An acidic patch beside a greasy one poses an awkward chemical problem. Charged groups give up their water reluctantly, hydrocarbon surfaces prefer to be buried, and a binder spanning both has to accommodate them side by side. Such was the site on this target, a response regulator receiver domain-containing protein from Flavobacterium.

The target sequence: MELPKKIFYLDDDLDDLYFFKEVVESLGHEVSIYINGKELLRSLNSKSVRPDIIFLDIRMPVFNGEEILQIIKKDDQFKDIPVVMISGYNSKSLVRQYLDAGANYLMKKPSSMADYKSSVERVLDIDWENFQAFA

The starting design, a 92-residue minibinder: QRRRRRRRDREEAFEEIEEELERLLSGFSPAFRARFRRMLRRKRRRYLGSEDGEEEEEEVAELMRQDLFLAFQLFIFVYLKRQRERRRRRRR

Here is the predicted structure of the unmutated complex.
Amino acid sequence: MELPKKIFYLDDDLDDLYFFKEVVESLGHEVSIYINGKELLRSLNSKSVRPDIIFLDIRMPVFNGEEILQIIKKDDQFKDIPVVMISGYNSKSLVRQYLDAGANYLMKKPSSMADYKSSVERVLDIDWENFQAFA
Amino acid sequence: QRRRRRRRDREEAFEEIEEELERLLSGFSPAFRARFRRMLRRKRRRYLGSEDGEEEEEEVAELMRQDLFLAFQLFIFVYLKRQRERRRRRRR
């Protein structure tokens, strides 16, 4: 049994937030879900909980997720927290936008729930200190 | 004008997927089906509101199909998990 991780997930779709939370908690981890970036930033700044990793939904038309990502990556206290984009559909320009803003990885949503669970597990097991993007 | 055609194509693809999912839901309660339909309406707005049309529409439709079927599976998973939790609370 691996140590529980603390995960923040930001998405403006309430269903996707609860889906992620229920799946990831079934894997034994702690998840805080946020429907908007200001609430996520408030939690980070309160310092009551430091996440091991942040998941950010790429398709958030209501809020500028790039701005939230940039705020995190400019802050010396938080810039080392891995930020993973998660999406089932994304444009090339939107992906480039988030990568340029400092996102660490893209997790594509697979087509089955079993693969969804294993994809999350693989991302949580990445050694971010030694992570190198492969070609 | 190309934007309008792409939106119509996405609407048609979404409706085909929705009909298929509705058939799979036929054995669930009216309340459960209504909740699922509300989720589908929200996802429809996200898919049809996208202006990034660099991908071919066939590729977009396939990705949309995959995402919607995943959402269906996750919706059922959460429902069953909550039913088990309700039974545990009543036994206490």

All structures and effects reported here were computed, not measured.

The binder's second helix faced a run of target aspartates, Asp12, Asp13, Asp15 and Asp16. Its third helix lay across the target's Phe19, Met113 and Tyr116 and reached the loops bearing Tyr89 and Lys109. Each mutant carried one change and was compared with the parent sequence, meaning the best design up to that point.

The first mutant, R42Y, replaced a binder arginine in the second helix that formed a salt bridge with the target's Asp15. It behaved in the prediction as a severely compromised binder, with no reliable placement on the target. Tyrosine is large and can donate a hydrogen bond, but it has no positive charge to offer a carboxylate, which probably mattered here.

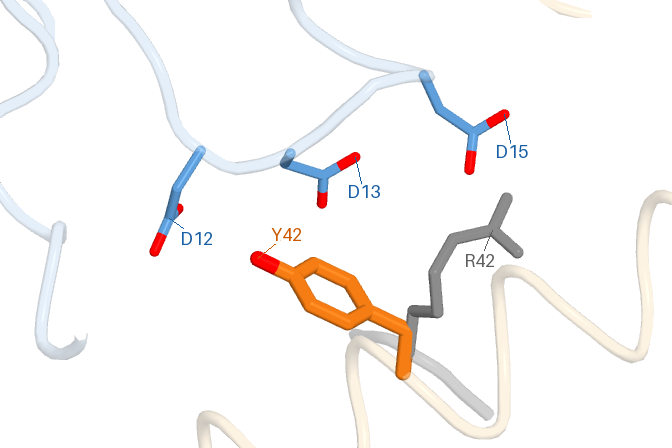
R42Y laid onto the parent's pose near Asp12, Asp13 and Asp15, with the old side chain gray, the new one orange and target residues blue. Here and below, any dashes link polar atoms that lie close in one sampled model; the discussion ignores those that don't recur across predictions.

Next door, the binder's Lys43 paired with the target's Asp13 and Asp16. Once K43E was made, the binder was expected to grip far more loosely than the parent sequence, and the model could not settle on a complex. Glutamate would both remove the attraction and bring a negative charge into an already acidic patch.

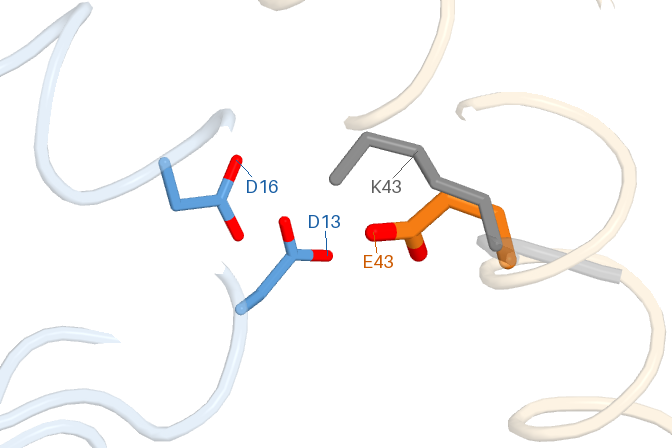
K43E laid onto the parent's pose, with target Asp13 and Asp16.

In the third helix, F75H altered a phenylalanine that rested against the target's Phe19. Introducing it lowered predicted binding. The histidine still met Phe19, but the binder's Met39 lost its own contact with that ring. A smaller, more polar ring seemed to make a poorer member of this hydrophobic cluster.

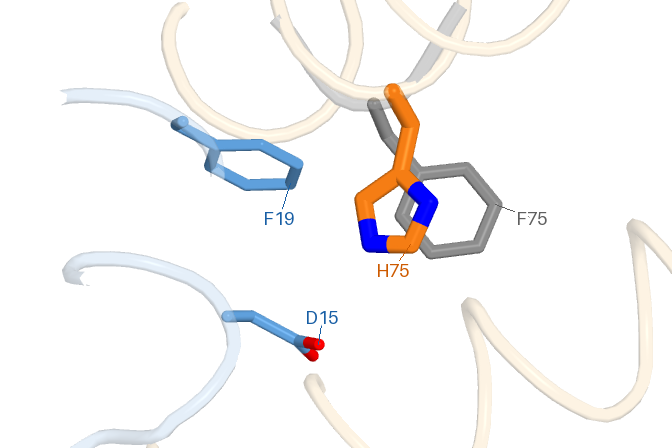
F75H with target Asp15 and Phe19.

K43L returned to the lysine that bridged Asp13 and Asp16, this time with an uncharged side chain. The mutant was predicted to associate much less readily than the parent, and no convincing arrangement emerged. Since leucine fared badly as well as glutamate, repulsion could not be the whole explanation. The position apparently needed the positive charge itself.

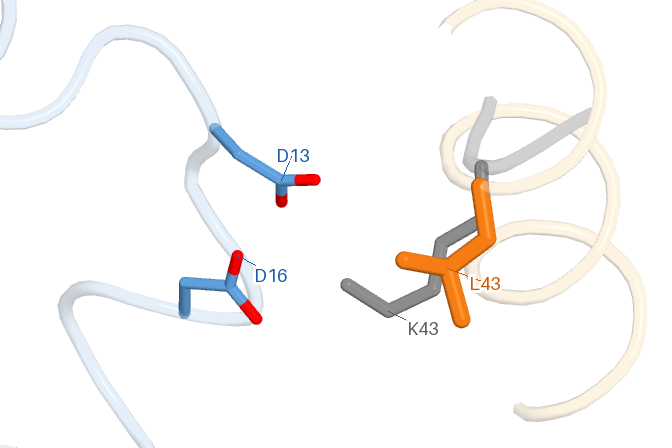
K43L laid onto the parent's pose beside target Asp13 and Asp16.

The binder's Arg46 formed salt bridges with the target's Asp12 and Asp13 and a hydrogen bond to the backbone of its Arg59. In the model, R46K performed on par with the parent sequence. Lysine kept Asp12 and the backbone bond, leaned against Arg59, and paired with Asp11 and Asp57 in place of Asp13. With so many carboxylates nearby, a different cation could evidently find partners of its own.

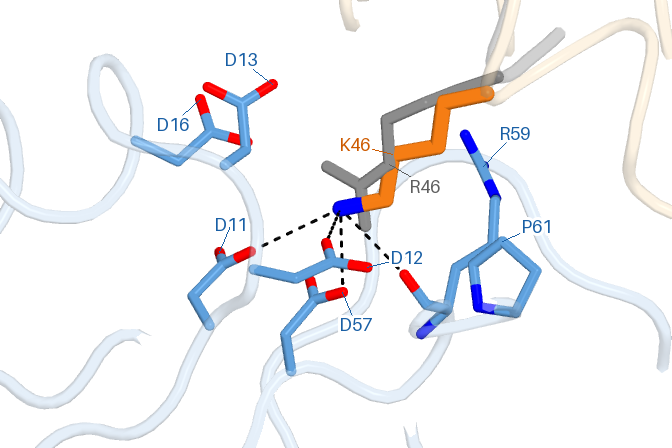
R46K among target Asp11, Asp12, Asp13, Asp57 and Arg59.

Q73S shortened a third-helix glutamine that hydrogen-bonded to the backbone of the target's Ser111 and Met113 and lay against Ser112. The mutant came out as a predicted equivalent of the parent. Serine only grazed Met113, so those tidy hydrogen bonds seemed to bring little net benefit, perhaps because water satisfies an exposed backbone about as well.

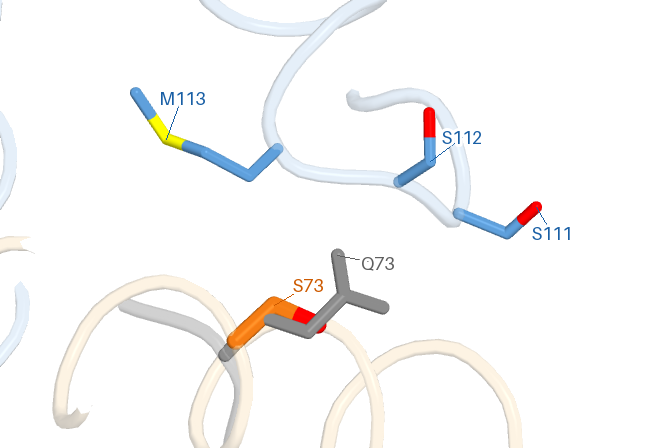
Q73S with target Ser111, Ser112 and Met113.

The binder's Tyr47, in the second helix, only brushed the target's Arg59 and Tyr89. With Y47Q in place, the modelled grip was far looser, and the binder had no dependable position. Such light contacts did not explain so large a loss. The ring may have supported the binder's own structure, but that was only a guess.

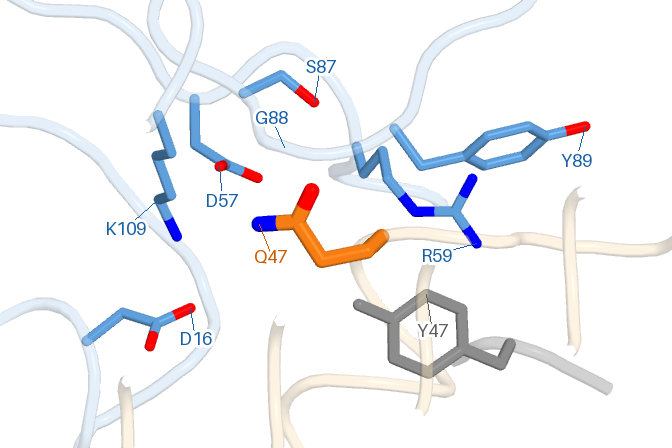
Y47Q laid onto the parent's pose near target Arg59, Tyr89 and Lys109.

L74N changed a third-helix leucine nestled among the target's Phe19, Met113 and Tyr116. It sharply lowered predicted binding and left the geometry of the complex uncertain. Asparagine is close to leucine in size, but its amide needs hydrogen-bond partners, and this largely nonpolar surface probably offered too few.

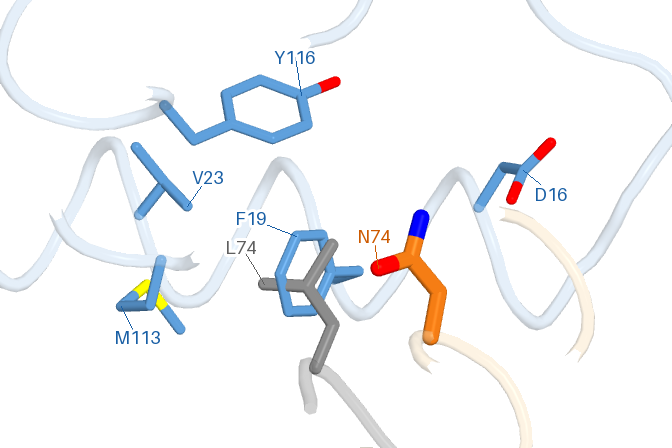
L74N with target Phe19, Met113 and Tyr116.

R46D reversed the charge of the arginine that engaged the target's Asp12, Asp13 and Arg59 backbone. The computed complex formed less readily than the parent's. The aspartate hardly reached Arg59, and the binder shifted: its Met39 left Asp15 and Phe19, and its Arg35 took over the Asp15 salt bridge from Arg42. New contacts from binder Gln66 to target Lys108 and from binder Asp67 to target Gly88 apparently did not make up for losing the cation.

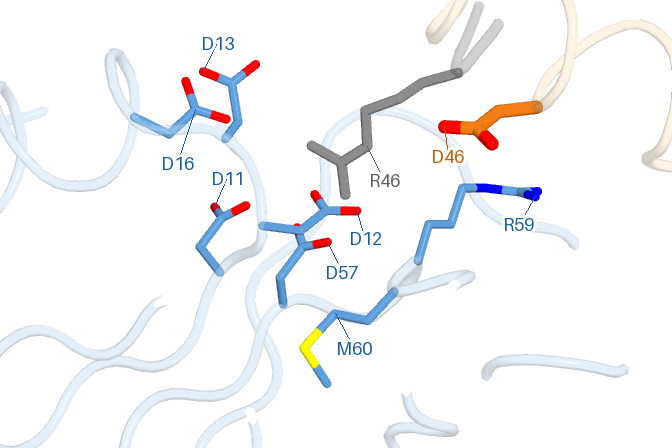
R46D with target Asp12, Asp13, Asp57 and Arg59.

Farther along the third helix, Arg82 made only glancing contact with the target's Tyr18 and Glu22. R82E was predicted to perform about as well as the parent sequence. The glutamate still skimmed Tyr18, and this charge reversal probably cost little because the side chain sat at the rim of the interface.

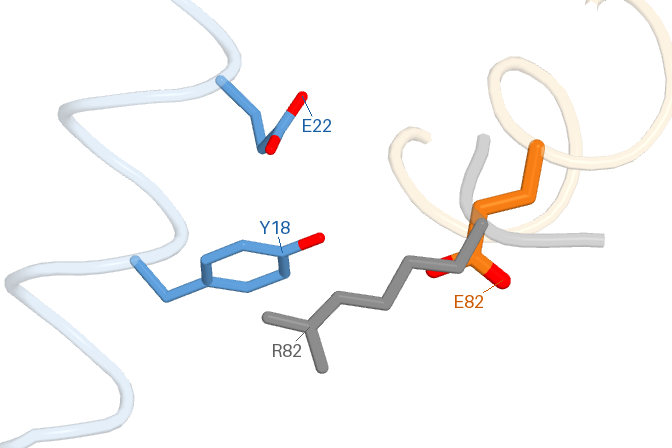
R82E beside target Tyr18 and Glu22.

R46S put a small, neutral residue in place of the arginine that reached the target's Asp12, Asp13 and Arg59. The model treated it as a badly compromised binder and found no trustworthy way to dock it. Of the replacements at this position only lysine had held up, which suggested a need for a long, positive side chain. The contacts did not reveal why serine fared worse than aspartate.

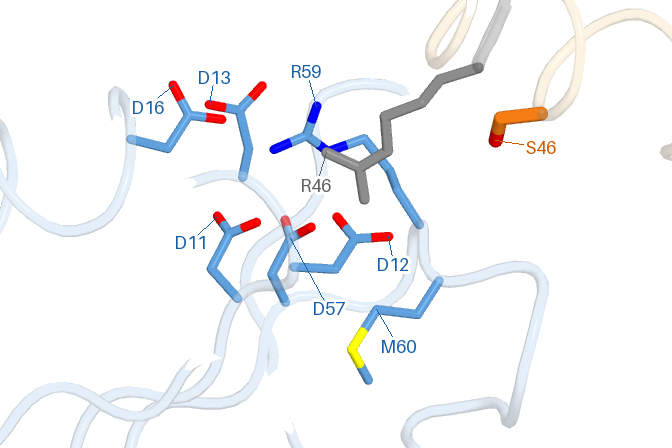
R46S with target Asp11, Asp12, Asp13 and Arg59.

The binder's Phe77 spread over the target's Glu22, Val23, Met113 and Lys117. After F77I, the expected grip was about as tight as before. Isoleucine retained only Glu22, and binder Gln73 lost its bond to the Ser111 backbone. Meanwhile binder Arg35 and Arg42 gained salt bridges to Asp15 and Asp13, respectively, and binder Lys43 drew near the like-charged target Lys109. Either the ring was dispensable or these gains and losses cancelled.

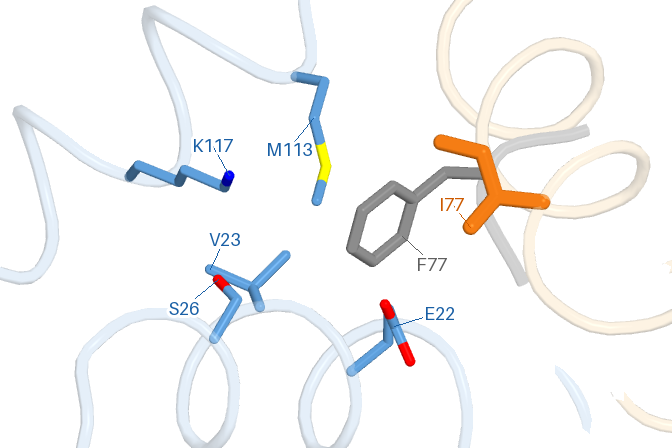
F77I with target Glu22, Val23, Met113 and Lys117.

R82Y tried an aromatic ring in place of the arginine that skirted the target's Tyr18 and Glu22. Introducing it left predicted binding intact. The tyrosine made no lasting contact with the target, and with positive, negative and aromatic residues all faring alike, the position appeared to contribute little.

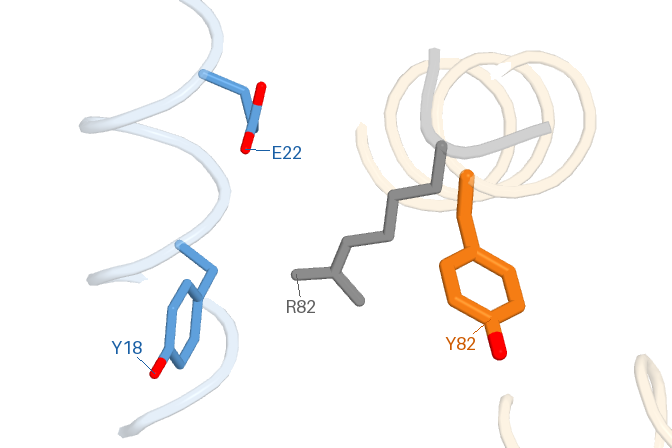
R82Y near target Tyr18 and Glu22.

The binder's Leu70 sat against the target's Lys109, Ser112 and Tyr116, and L70I exchanged it for its isomer. The mutant was predicted to associate far less readily, with no well-defined bound structure. Greasiness alone was evidently not enough. Isoleucine branches closer to the backbone, which may have spoiled a close fit or disturbed the helix.

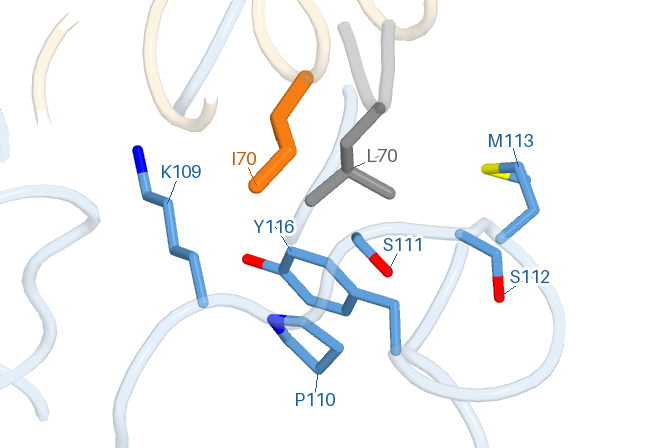
L70I with target Lys109, Ser112 and Tyr116.

One helical turn earlier, the binder's Asp67 formed a salt bridge with the target's Lys109. D67K performed worse than the parent sequence in the model. The new lysine lay close to Lys109, the binder moved, and its Gln73 lost the hydrogen bond to the Ser111 backbone. Trading attraction for repulsion was the likely cause, a reminder that even a largely acidic site has positive spots.

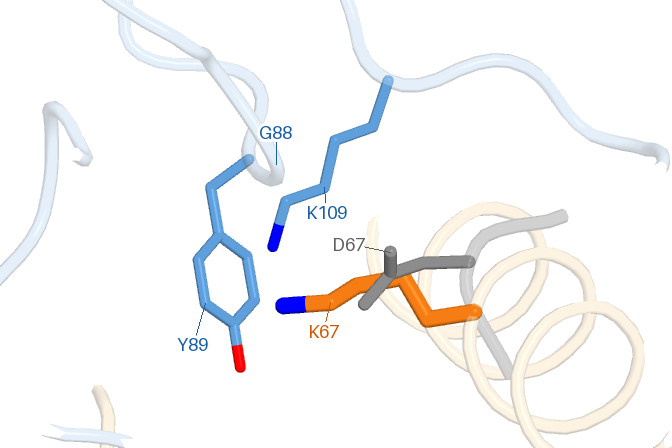
D67K with target Gly88, Tyr89 and Lys109.

L70E placed a carboxylate where leucine had met the target's Lys109, Ser112 and Tyr116. It behaved as a greatly weakened binder in the prediction, and its placement was unresolved. Glutamate might in principle have paired with Lys109, but taken with the isoleucine result, the loss suggested that this spot needed both leucine's shape and its nonpolar character.

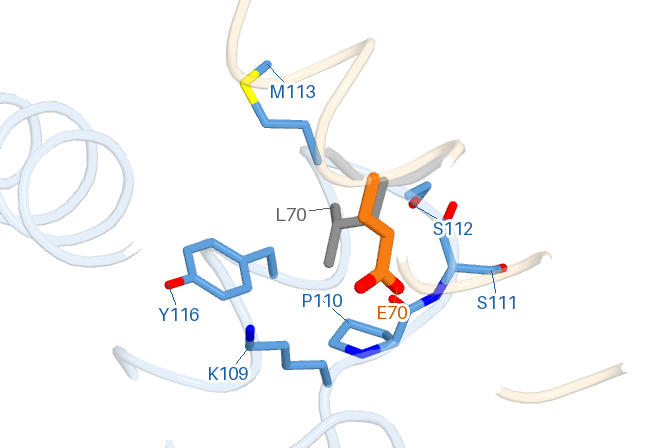
L70E laid onto the parent's pose, with target Lys109, Ser112 and Tyr116.

Q66S trimmed a third-helix glutamine that leaned on the target's Ser111. Once it was made, the binder was expected to grip more tightly than the parent. Serine made only faint contact with Pro110 and Ser111, so no new interaction accounted for the gain, though a shorter side chain may have let the helix settle more comfortably against the loop. This mutant became the new parent sequence.

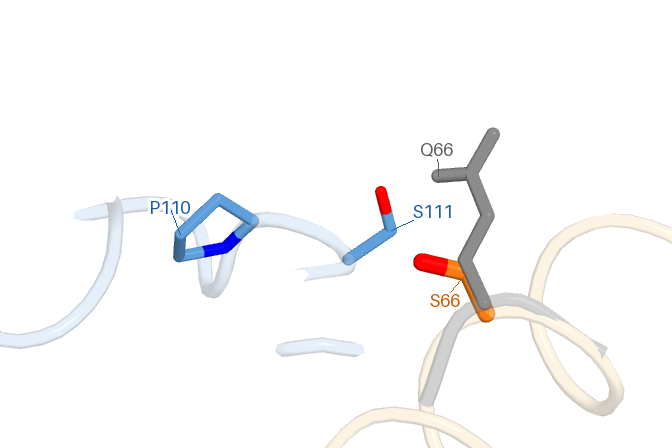
Q66S with target Pro110 and Ser111.

On that background, Q73K replaced the glutamine that hydrogen-bonded to the backbone of the target's Ser111 and Met113. It cut predicted binding steeply, and no credible complex was found. Serine had been tolerated here in the earlier parent, so the missing hydrogen bonds were an unlikely culprit. More plausibly, a long, charged side chain could not be accommodated so close to the target's backbone.

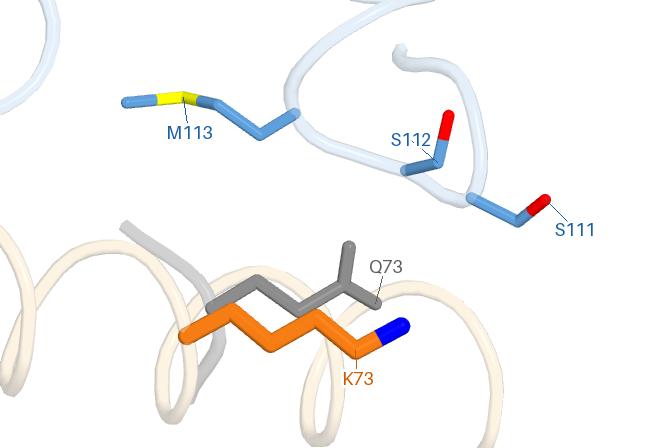
Q73K with target Ser111, Ser112 and Met113.

L63V, also made on the Q66S parent, shortened a third-helix leucine that lay against the target's Tyr89. The mutant was predicted to associate more readily than its parent. Valine touched Gly88 as well as Tyr89, and the binder's Glu59 replaced its Val60 against the Tyr89 ring. Binder Ser66 now rested on Ser111, and binder Arg46 pressed against Asp13. The smaller residue seemed to allow a snugger seating, and the change was kept.

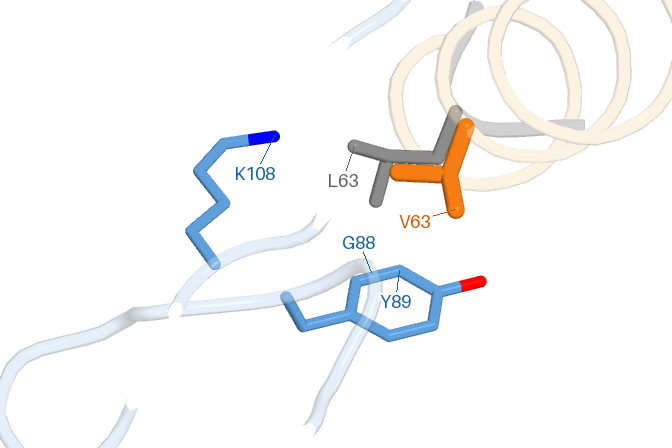
L63V with target Gly88, Tyr89 and Lys108.

The best design overall therefore carried Q66S and L63V. It was predicted to bind far better than the starting design, with a confidently modelled interface.

Its sequence: QRRRRRRRDREEAFEEIEEELERLLSGFSPAFRARFRRMLRRKRRRYLGSEDGEEEEEEVAEVMRSDLFLAFQLFIFVYLKRQRERRRRRRR

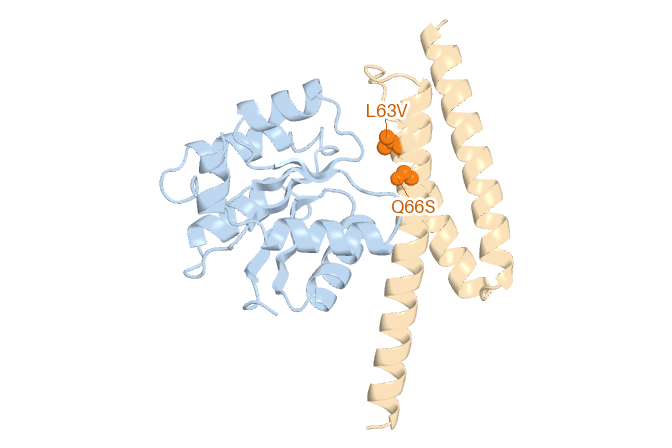
The final complex, with the target pale blue, the binder pale orange and the side chains changed from the start shown as orange spheres.

For this target, the predictions favored positive charges at binder positions 42, 43 and 46, facing the aspartate patch, with either arginine or lysine serving at 46. They favored a negative charge at 67, opposite the target's Lys109. They also favored a hydrophobic core of binder Leu70, Leu74 and Phe75 against the target's Phe19, Met113 and Tyr116, and keeping binder Tyr47 despite its slight contact. Where the third helix passed the target's loops, smaller residues were preferred: valine at 63 and serine at 66.

There was latitude at binder position 82, at 77 for isoleucine and at 73 for serine. The changes to avoid, by the same predictions, were neutral or acidic residues in place of the cations facing the aspartates, lysine at 67 or 73, polar residues in the hydrophobic core, and even isoleucine for leucine at 70.